Side-chain changes in a nanobody against a bacterial acyl carrier protein

The surface covered by the nanobody was a largely helical face of a bacterial acyl carrier protein, where small aliphatic side chains lay among glutamates, an arginine and an asparagine, beside an acidic loop. All structures and binding outcomes here were predicted by computer, and none was measured.

Target sequence: MNKKVEELIRIVLENRGKRSDIPIHSESHLRDDLGMDSLDLAELTVRIEAEYDVDVFADGIVSTVGEIEKKLS

Starting binder sequence: QVQLVESGGGLVQAGGSLRLSCAASGFTISKNYMAWYRQAPGKEREWVAAIGKGSRLIKYADSVKGRFTISRDNAKNTVYLQMNSLKPEDTAVYYCYVYYSDQYWGQGTQVTVSA

Modelled complex:
């Protein structure tokens, strides 16, 4: 599990006033398990690009934390 | 120390424009996630716009897309929010934000849009 990706997800959730103390795993679904909506995902992708120089949504739909992690490795 | 100071807020009629500035000190803005948030009275703070490293990726909330533009001036170490076609619904305190090893917020600048 990538600790920086987890950290960024928790920050996005906290800044949107959502529950952020939930379990986050590579199998976690961004929308269904973590409660992220389209605005949360837009914020997350800019935060990830700022850290890694990668736009993880550039090549299509990403549904899970693991799919994000795969694009960063 | 990291510091963010917003300016440029004020009272404007619907349809008008304002340009907000966020002067940063204690870090270089070009390599960091920077964003604008806003909070209307009695409402939760909402994300408005963000700009990534080197201005390569820029995203907006749907409610402001096409009307607001985020940008930065590296020489002045300043981030801007150009707000056009303003609506009364845009009335809020606008906060500048940076992630630089930790989260930092400005004090906010009031924007009031009259009908």
């Amino acid at each position: 599990m990538n600790k920086k990706v987890e950290e960024l997800i928790r920050i996005v959730l906290e800044n949107r006033g959502k529950r952020s103390d939930i379990p986050i795993h590579s199998e976690s679904h961004l929308r269904d398990d973590l409660g992220m909506d389209s605005l949360d995902l837009a914020e997350l992708t800019v935060r990830i690009e700022a850290e890694y120089d990668v736009d993880v949504f550039a090549d299509g739909i990403v549904s899970t934390v693991g799919e994000i992690e795969k694009k960063l490795s | 120390q990291v510091q963010l100071v917003e300016s440029g807020g004020g009272l404007v009629q619907a349809g008008g424009s304002l340009r907000l500035s966020c002067a940063a000190s204690g870090f270089t803005i070009s390599k960091n996630y920077m964003a604008w948030y806003r909070q209307a009275p009695g409402k939760e703070r909402e994300w408005v716009a963000a700009i990534g490293k080197g201005s390569r990726l820029i995203k907006y909330a749907d409610s402001v897309k096409g009307r607001f533009t985020i940008s930065r001036d590296n020489a002045k170490n300043t981030v801007y929010l150009q707000m056009n076609s303003l609506k009364p619904e845009d009335t809020a305190v606008y906060y500048c934000y940076v992630y630089y090893s930790d989260q930092y917020w400005g004090q906010g600048t009031q924007v009031t849009v009259s009908a």

Numbering ran sequentially along each chain, without an antibody scheme. Each step changed the baseline, meaning the best binder up to that point.

Step 1 was L57D+Y97F+Y99F. In CDR2, L57 had rested on target T45, V46, E49 and D55, while in CDR3, Y97 and Y99 had hydrogen bonded to target R47 and E7, respectively. The resulting interface was predicted to be far less stable. No reliable binding arrangement emerged, possibly because two bonding hydroxyls were removed and a carboxylate was placed near acidic target residues.

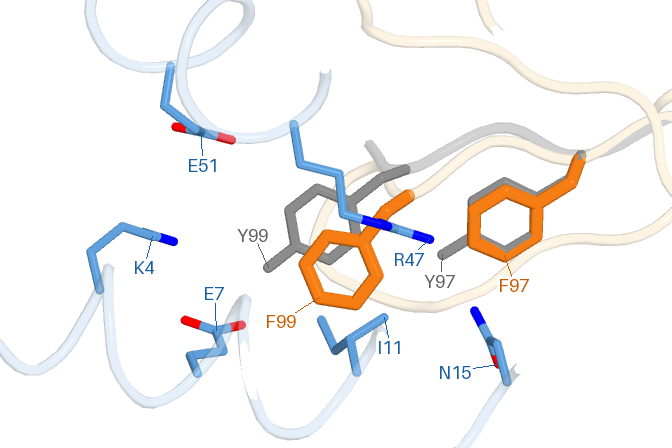
Y99F and Y97F are overlaid on the earlier pose near target E7, I11 and R47, with old side chains gray, new ones orange and target residues blue. Only one of the repeated predictions is pictured each time, with dashes for its possible hydrogen bonds; a bond that most other predictions lack is treated as absent in the text.

Step 2, A50F+R56N+Y97W, altered binder A50, which lay against target V46, along with R56, which formed salt bridges to target E49 and D53, and Y97 on target R47. Carrying these changes, the binder was predicted to bind far worse than the baseline. Its placement became uncertain, and the larger rings may have crowded the target helix.

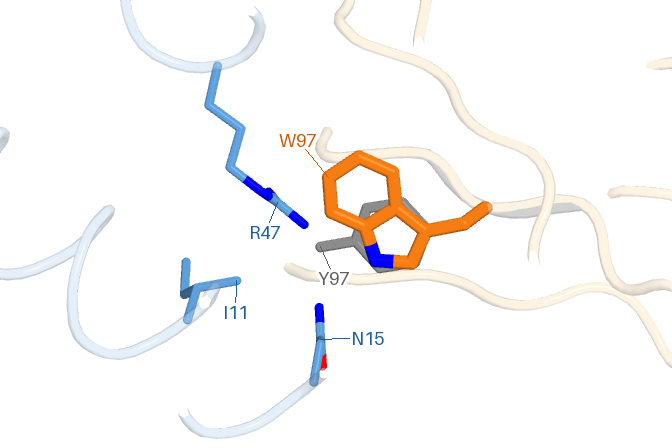
Y97W is overlaid on the earlier pose near target I11, N15 and R47.

Step 3, Y33S+Y97T+Y99H, replaced both CDR3 contact tyrosines and Y33 of CDR1, which covered target V46 and R47. Had it been adopted, the predicted hold on the target would have been far weaker. The complex could not be modelled confidently, suggesting that smaller polar residues could not replace the broad tyrosine rings.

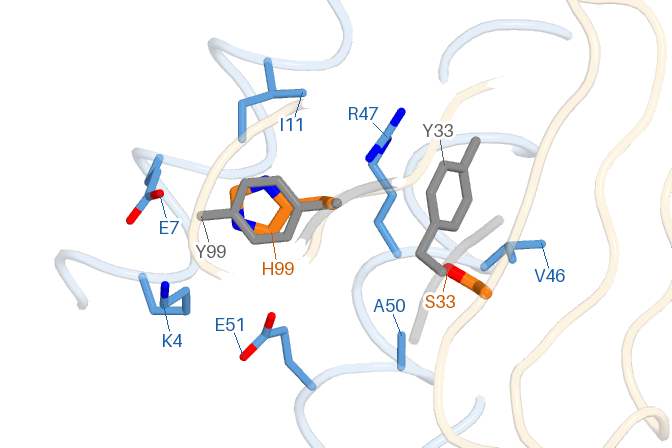
Y99H and Y33S are shown with target E7, I11, V46 and R47.

Step 4 was K53H+K59L+Q103N. Binder K53 had made a salt bridge to target D53 and a backbone hydrogen bond to target E49. K59 had lain along target A42, T45 and V46, and Q103 had hydrogen bonded to target N15. The modelled interface was much less stable afterward, with no dependable pose. All three replacements were shorter, so lost reach or lost positive charge may have contributed.

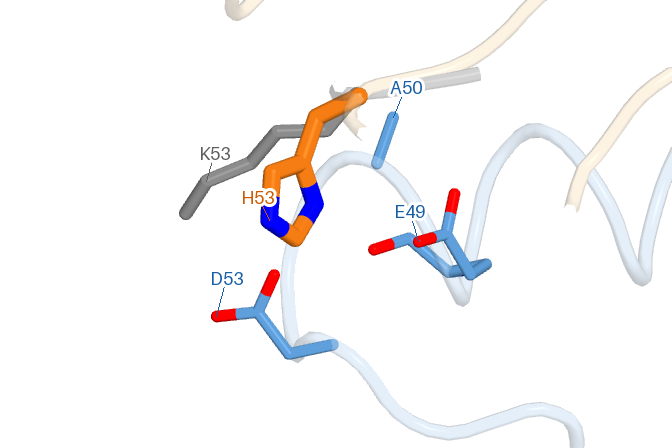
K53H is overlaid on the earlier pose beside target E49, A50 and D53.

Step 5, Y33E+L57Y+Y97Q, changed three residues that together covered target V46 and R47. This binder was expected to bind far worse than the baseline. Its contacts could not be assigned, but exchanging two rings for flexible polar chains plausibly removed useful packing.

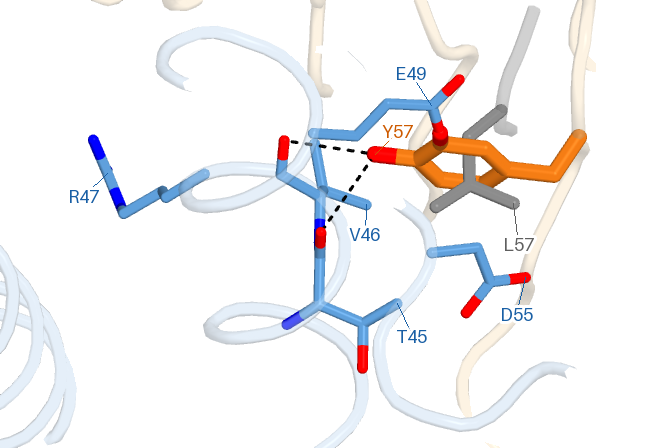
L57Y is shown with target T45, V46, E49 and D55.

Step 6 applied K31N+Y100N+D102N to the still unaltered starting design. K31 had only grazed target A50, and Y100 and D102 had made no lasting contact. With these changes, the target was predicted to be held more tightly, and all three entered the baseline. The asparagines added no contacts and binder R56 lost both salt bridges, so the contacts did not explain the gain.

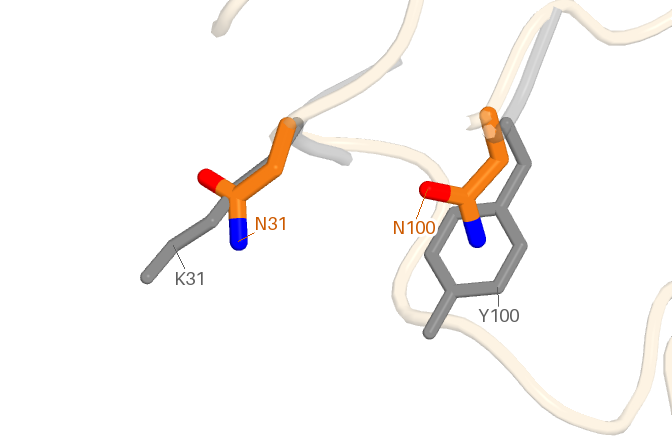
K31N and Y100N are shown with no target residue close enough to draw.

Step 7 was I29V+N32Y+K53P. I29 had no stable partner on the target, N32 brushed target A50, and K53 engaged target E49, A50 and D53. The computed interface was about as stable as before, and the baseline was retained. P53 kept only the packing on target A50, and Y32 made no steady contact. A restored salt bridge from R56 to target D53, with packing of Y37 and W105 on target N15, may have offset the lysine's lost bonds.

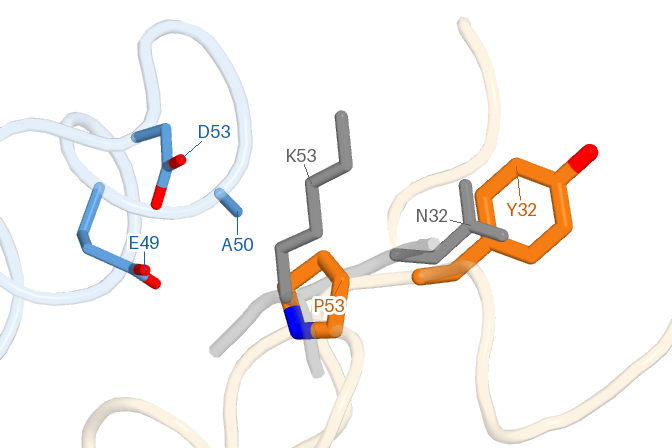
K53P and N32Y are shown with target E49, A50 and D53.

Step 8, I29V+K53P+S55D, repeated two of those changes and altered S55, which had no persistent target contact. Carrying this set, the binder was predicted to bind better, and it became the baseline. P53 and Y33 packed against target A50, Y37 met target N15, and R56 hydrogen bonded to the backbone of target E49, while K59 left target A42. Comparison with step 7 pointed to adding S55D or keeping N32, although binder D55 made no steady contact itself.

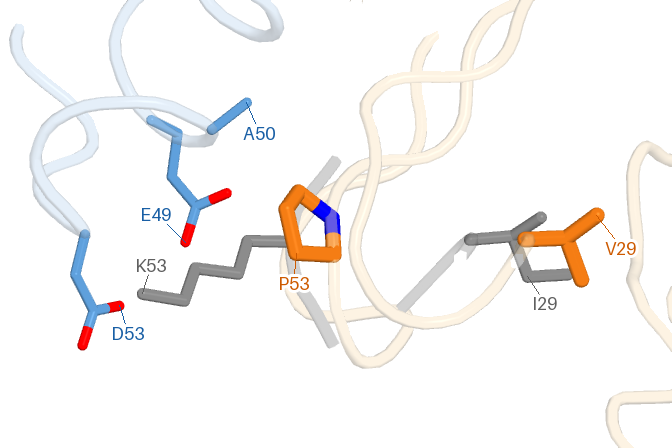
K53P and I29V are shown with target E49, A50 and D53.

Step 9, I51M, changed a CDR2 residue in marginal contact with target V46. The target was expected to be held about equally tightly, and the change was not kept. Methionine made the same glancing contact, suggesting that neither side chain contributed much directly.

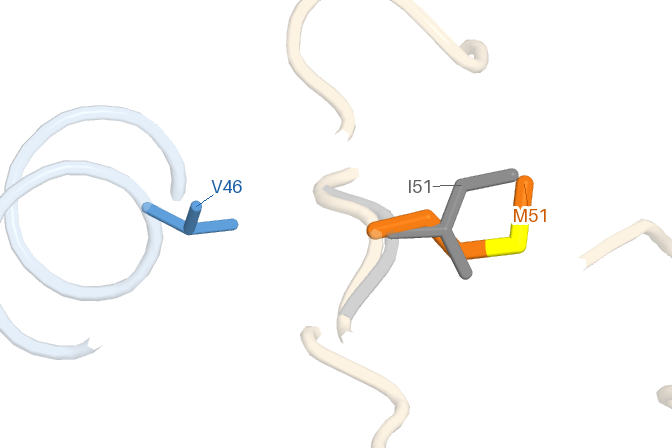
I51M is shown beside target V46.

Step 10 was L57G+K59S+Y97F. L57 and K59 had both covered target T45 and V46, and Y97 had bonded to target R47. The predicted interface was far less stable, and no trustworthy pose remained. Glycine and serine probably left the target helix poorly covered, while phenylalanine lacked the hydroxyl for bonding to the arginine.

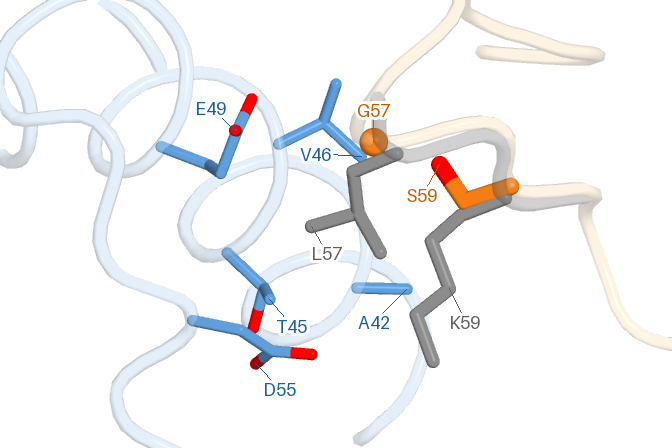
L57G and K59S are overlaid on the earlier pose near target A42, T45, V46 and E49.

Step 11, Q103A, replaced the glutamine that hydrogen bonded to target N15. With alanine there, the binder was predicted to bind worse than the baseline. A103 had no steady contact, although binder E44 gained a salt bridge to target R16 and binder E46 reached target L39. These gains apparently did not make up for the lost amide-to-amide bond.

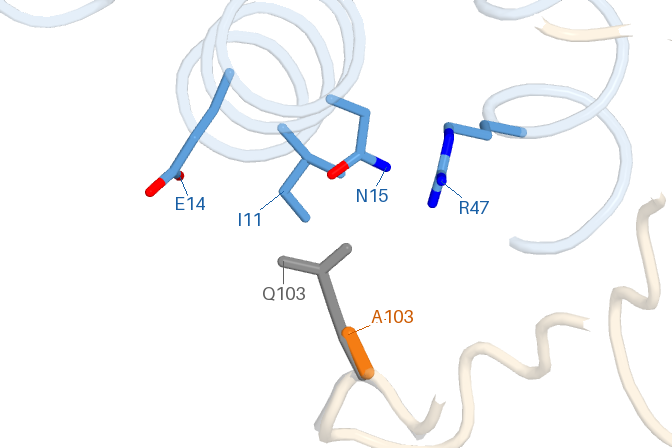
Q103A is shown with target I11, E14, N15 and R47.

Step 12, L57M, replaced the leucine seated on target T45, V46, E49 and D55. The modelled hold on the target became tighter, and the change joined the baseline. M57 kept the same partners, and framework W47 gained packing on target V46. The longer, unbranched methionine may have fitted this surface more closely while remaining nonpolar.

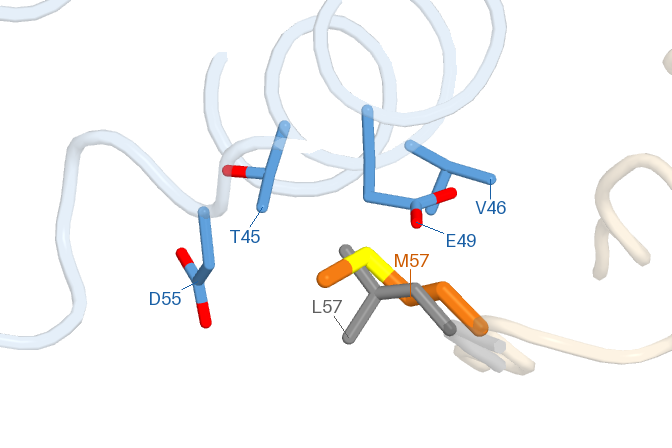
L57M is shown against target T45, V46, E49 and D55.

Step 13 was Y33N+R56Y+Y99G. In this baseline Y33 covered target V46, R47 and A50, R56 again formed salt bridges to target E49 and D53, and Y99 lay on target I11 while bonding to target K4 and E7. The interface afterward was computed to be far less stable. The binder had no clear placement, plausibly because it lost two packing rings and a complementary charge at once.

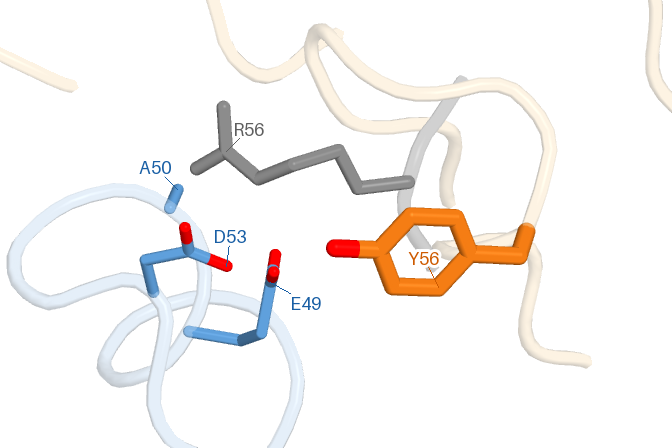
R56Y is overlaid on the earlier pose beside target E49, A50 and D53.

Step 14, D55S, restored serine at a binder position without steady target contact. Carrying it, the binder was expected to bind worse than the baseline. Serine likewise found no partner, and Y37 lost its packing on target E43. This isolated a benefit of the aspartate, perhaps through the shape of CDR2, though no direct contact accounted for it.

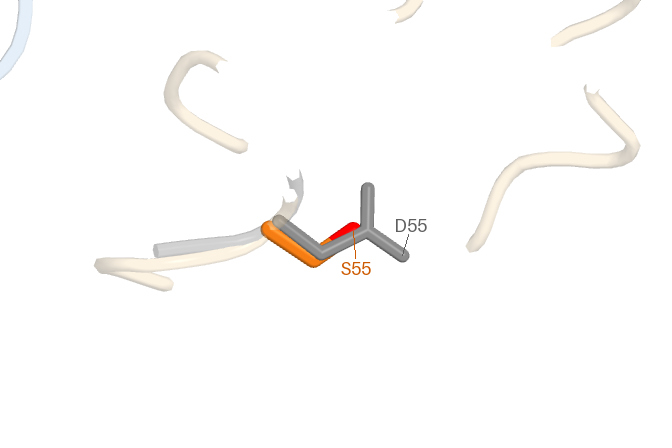
D55S is shown with no target residue close enough to draw.

Step 15, P53K+M57L+N100Y, restored three starting residues. P53 had touched target A50, M57 had covered the patch around target V46, and N100 had no regular partner. Had the set been adopted, the predicted hold would have been far weaker. K53 regained its bonds to target E49 and D53, but Y33, Y37 and W47 lost packing on target A50, E43 and V46, respectively. That aromatic packing may have mattered more than the recovered polar bonds.

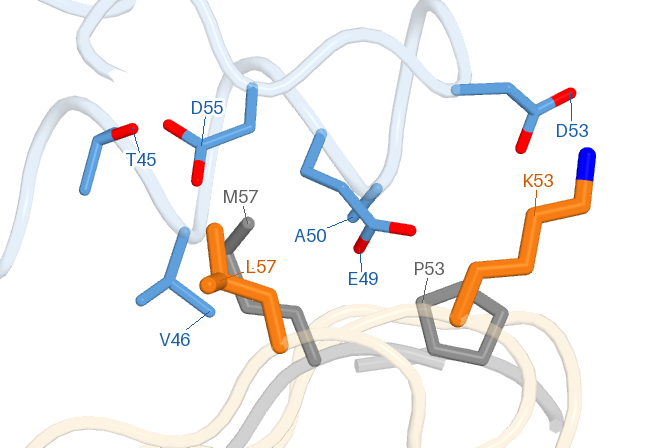
M57L and P53K are shown with target V46, E49, A50 and D53.

Step 16, Y33H+R56I+Y99F, changed the ring over target V46, the arginine paired with target E49 and D53, and the tyrosine bonded to target K4 and E7. The modelled interface was much less stable, and the pose was unresolved. Rings at positions 33 and 99 seemed insufficient once the tyrosine hydroxyls and the arginine were gone.

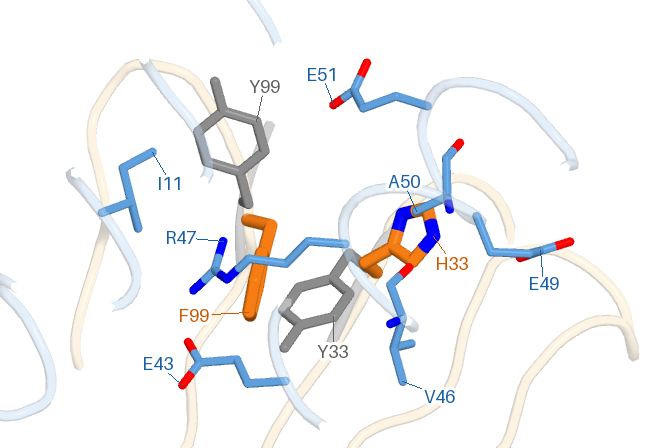
Y99F and Y33H are overlaid on the earlier pose near target I11, V46, R47 and A50.

Step 17, P53W, replaced the proline resting on target A50. With tryptophan there, the binder was predicted to bind far worse than the baseline. W53 only skimmed that alanine, binder A50 lost target V46, and R56 lost its packing and backbone hydrogen bond with target E49. The bulky indole, or the loss of proline's rigidity, probably shifted CDR2.

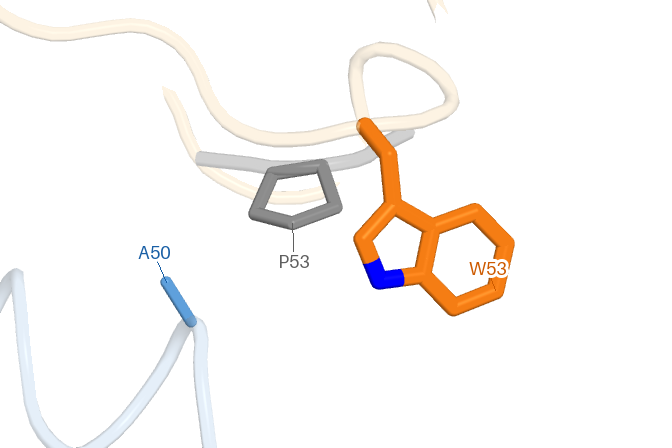
P53W is shown beside target A50.

Step 18 was R56K+Y97M+Y99Q. R56 had engaged target E49 and D53, Y97 target R47, and Y99 target K4, E7 and I11. With this set, the target was expected to be held far more weakly. No convincing complex was obtained despite the conserved positive charge, which suggested a need for the tyrosines, the arginine's broad guanidinium group, or both.

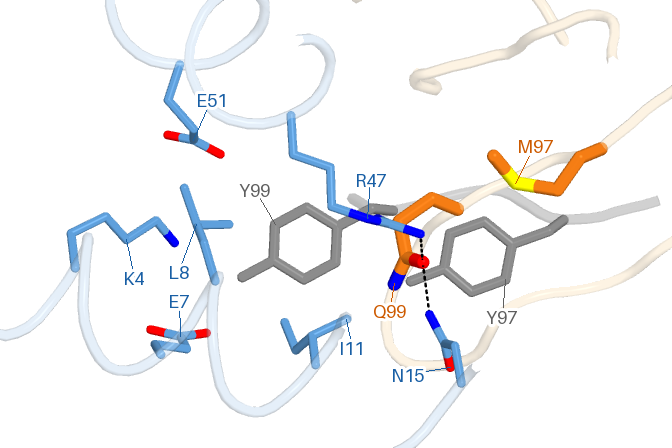
Y99Q and Y97M are shown with target K4, E7, I11 and R47.

Step 19, P53K+M57L+N100D, changed the proline on target A50, the methionine around target V46 and the unengaged N100. The interface was predicted to be far less stable. As in step 15, K53 recovered its polar bonds while Y33, Y37 and W47 lost packing, and D100 made no steady contact. The similar result with tyrosine or aspartate at position 100 implicated the shared P53K+M57L pair, without excluding a role for N100.

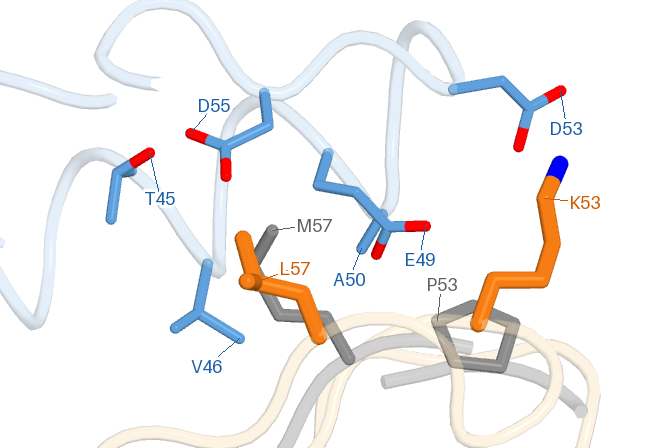
M57L and P53K are shown with target T45, V46, E49, A50 and D53.

The best design overall was the baseline set in step 12, which carried I29V+K31N+K53P+S55D+L57M+Y100N+D102N. It had a confidently modelled interface and was predicted to bind far better than the starting design.

Final binder sequence: QVQLVESGGGLVQAGGSLRLSCAASGFTVSNNYMAWYRQAPGKEREWVAAIGPGDRMIKYADSVKGRFTISRDNAKNTVYLQMNSLKPEDTAVYYCYVYNSNQYWGQGTQVTVSA

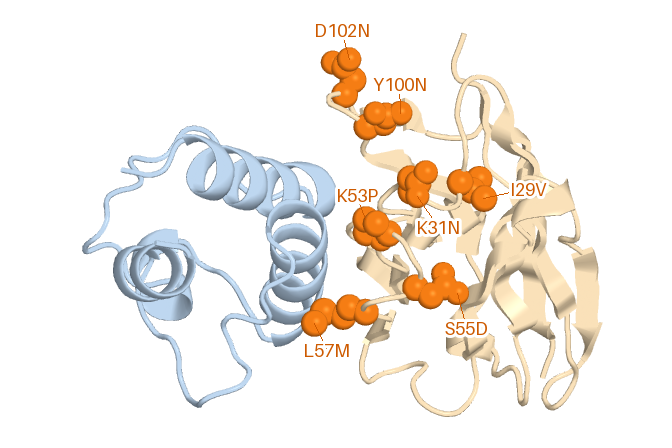
The final complex is shown with the target pale blue, the binder pale orange and side chains that differ from the start as orange spheres.

The predictions favored broad aromatic cover of the target helices, with Y33 over target V46, R47 and A50, Y97 bonded to target R47, and Y99 on target I11 and bonded to target K4 and E7. R56 supplied a positive charge for target E49 and D53, and K59 a long chain across target T45 and V46. These five positions were changed only in combinations, so their separate contributions remained unresolved. Framework Y37 and W47 packed around target E43 but were never varied.

Single changes supported methionine over leucine at binder position 57, a glutamine at 103 to reach target N15, compact proline over tryptophan at 53, and aspartate over serine at 55. The predictions argued against large bulk at 53, truncation at 103, a joint return to K53 and L57, and combinations that replaced any of Y33, Y97 and Y99.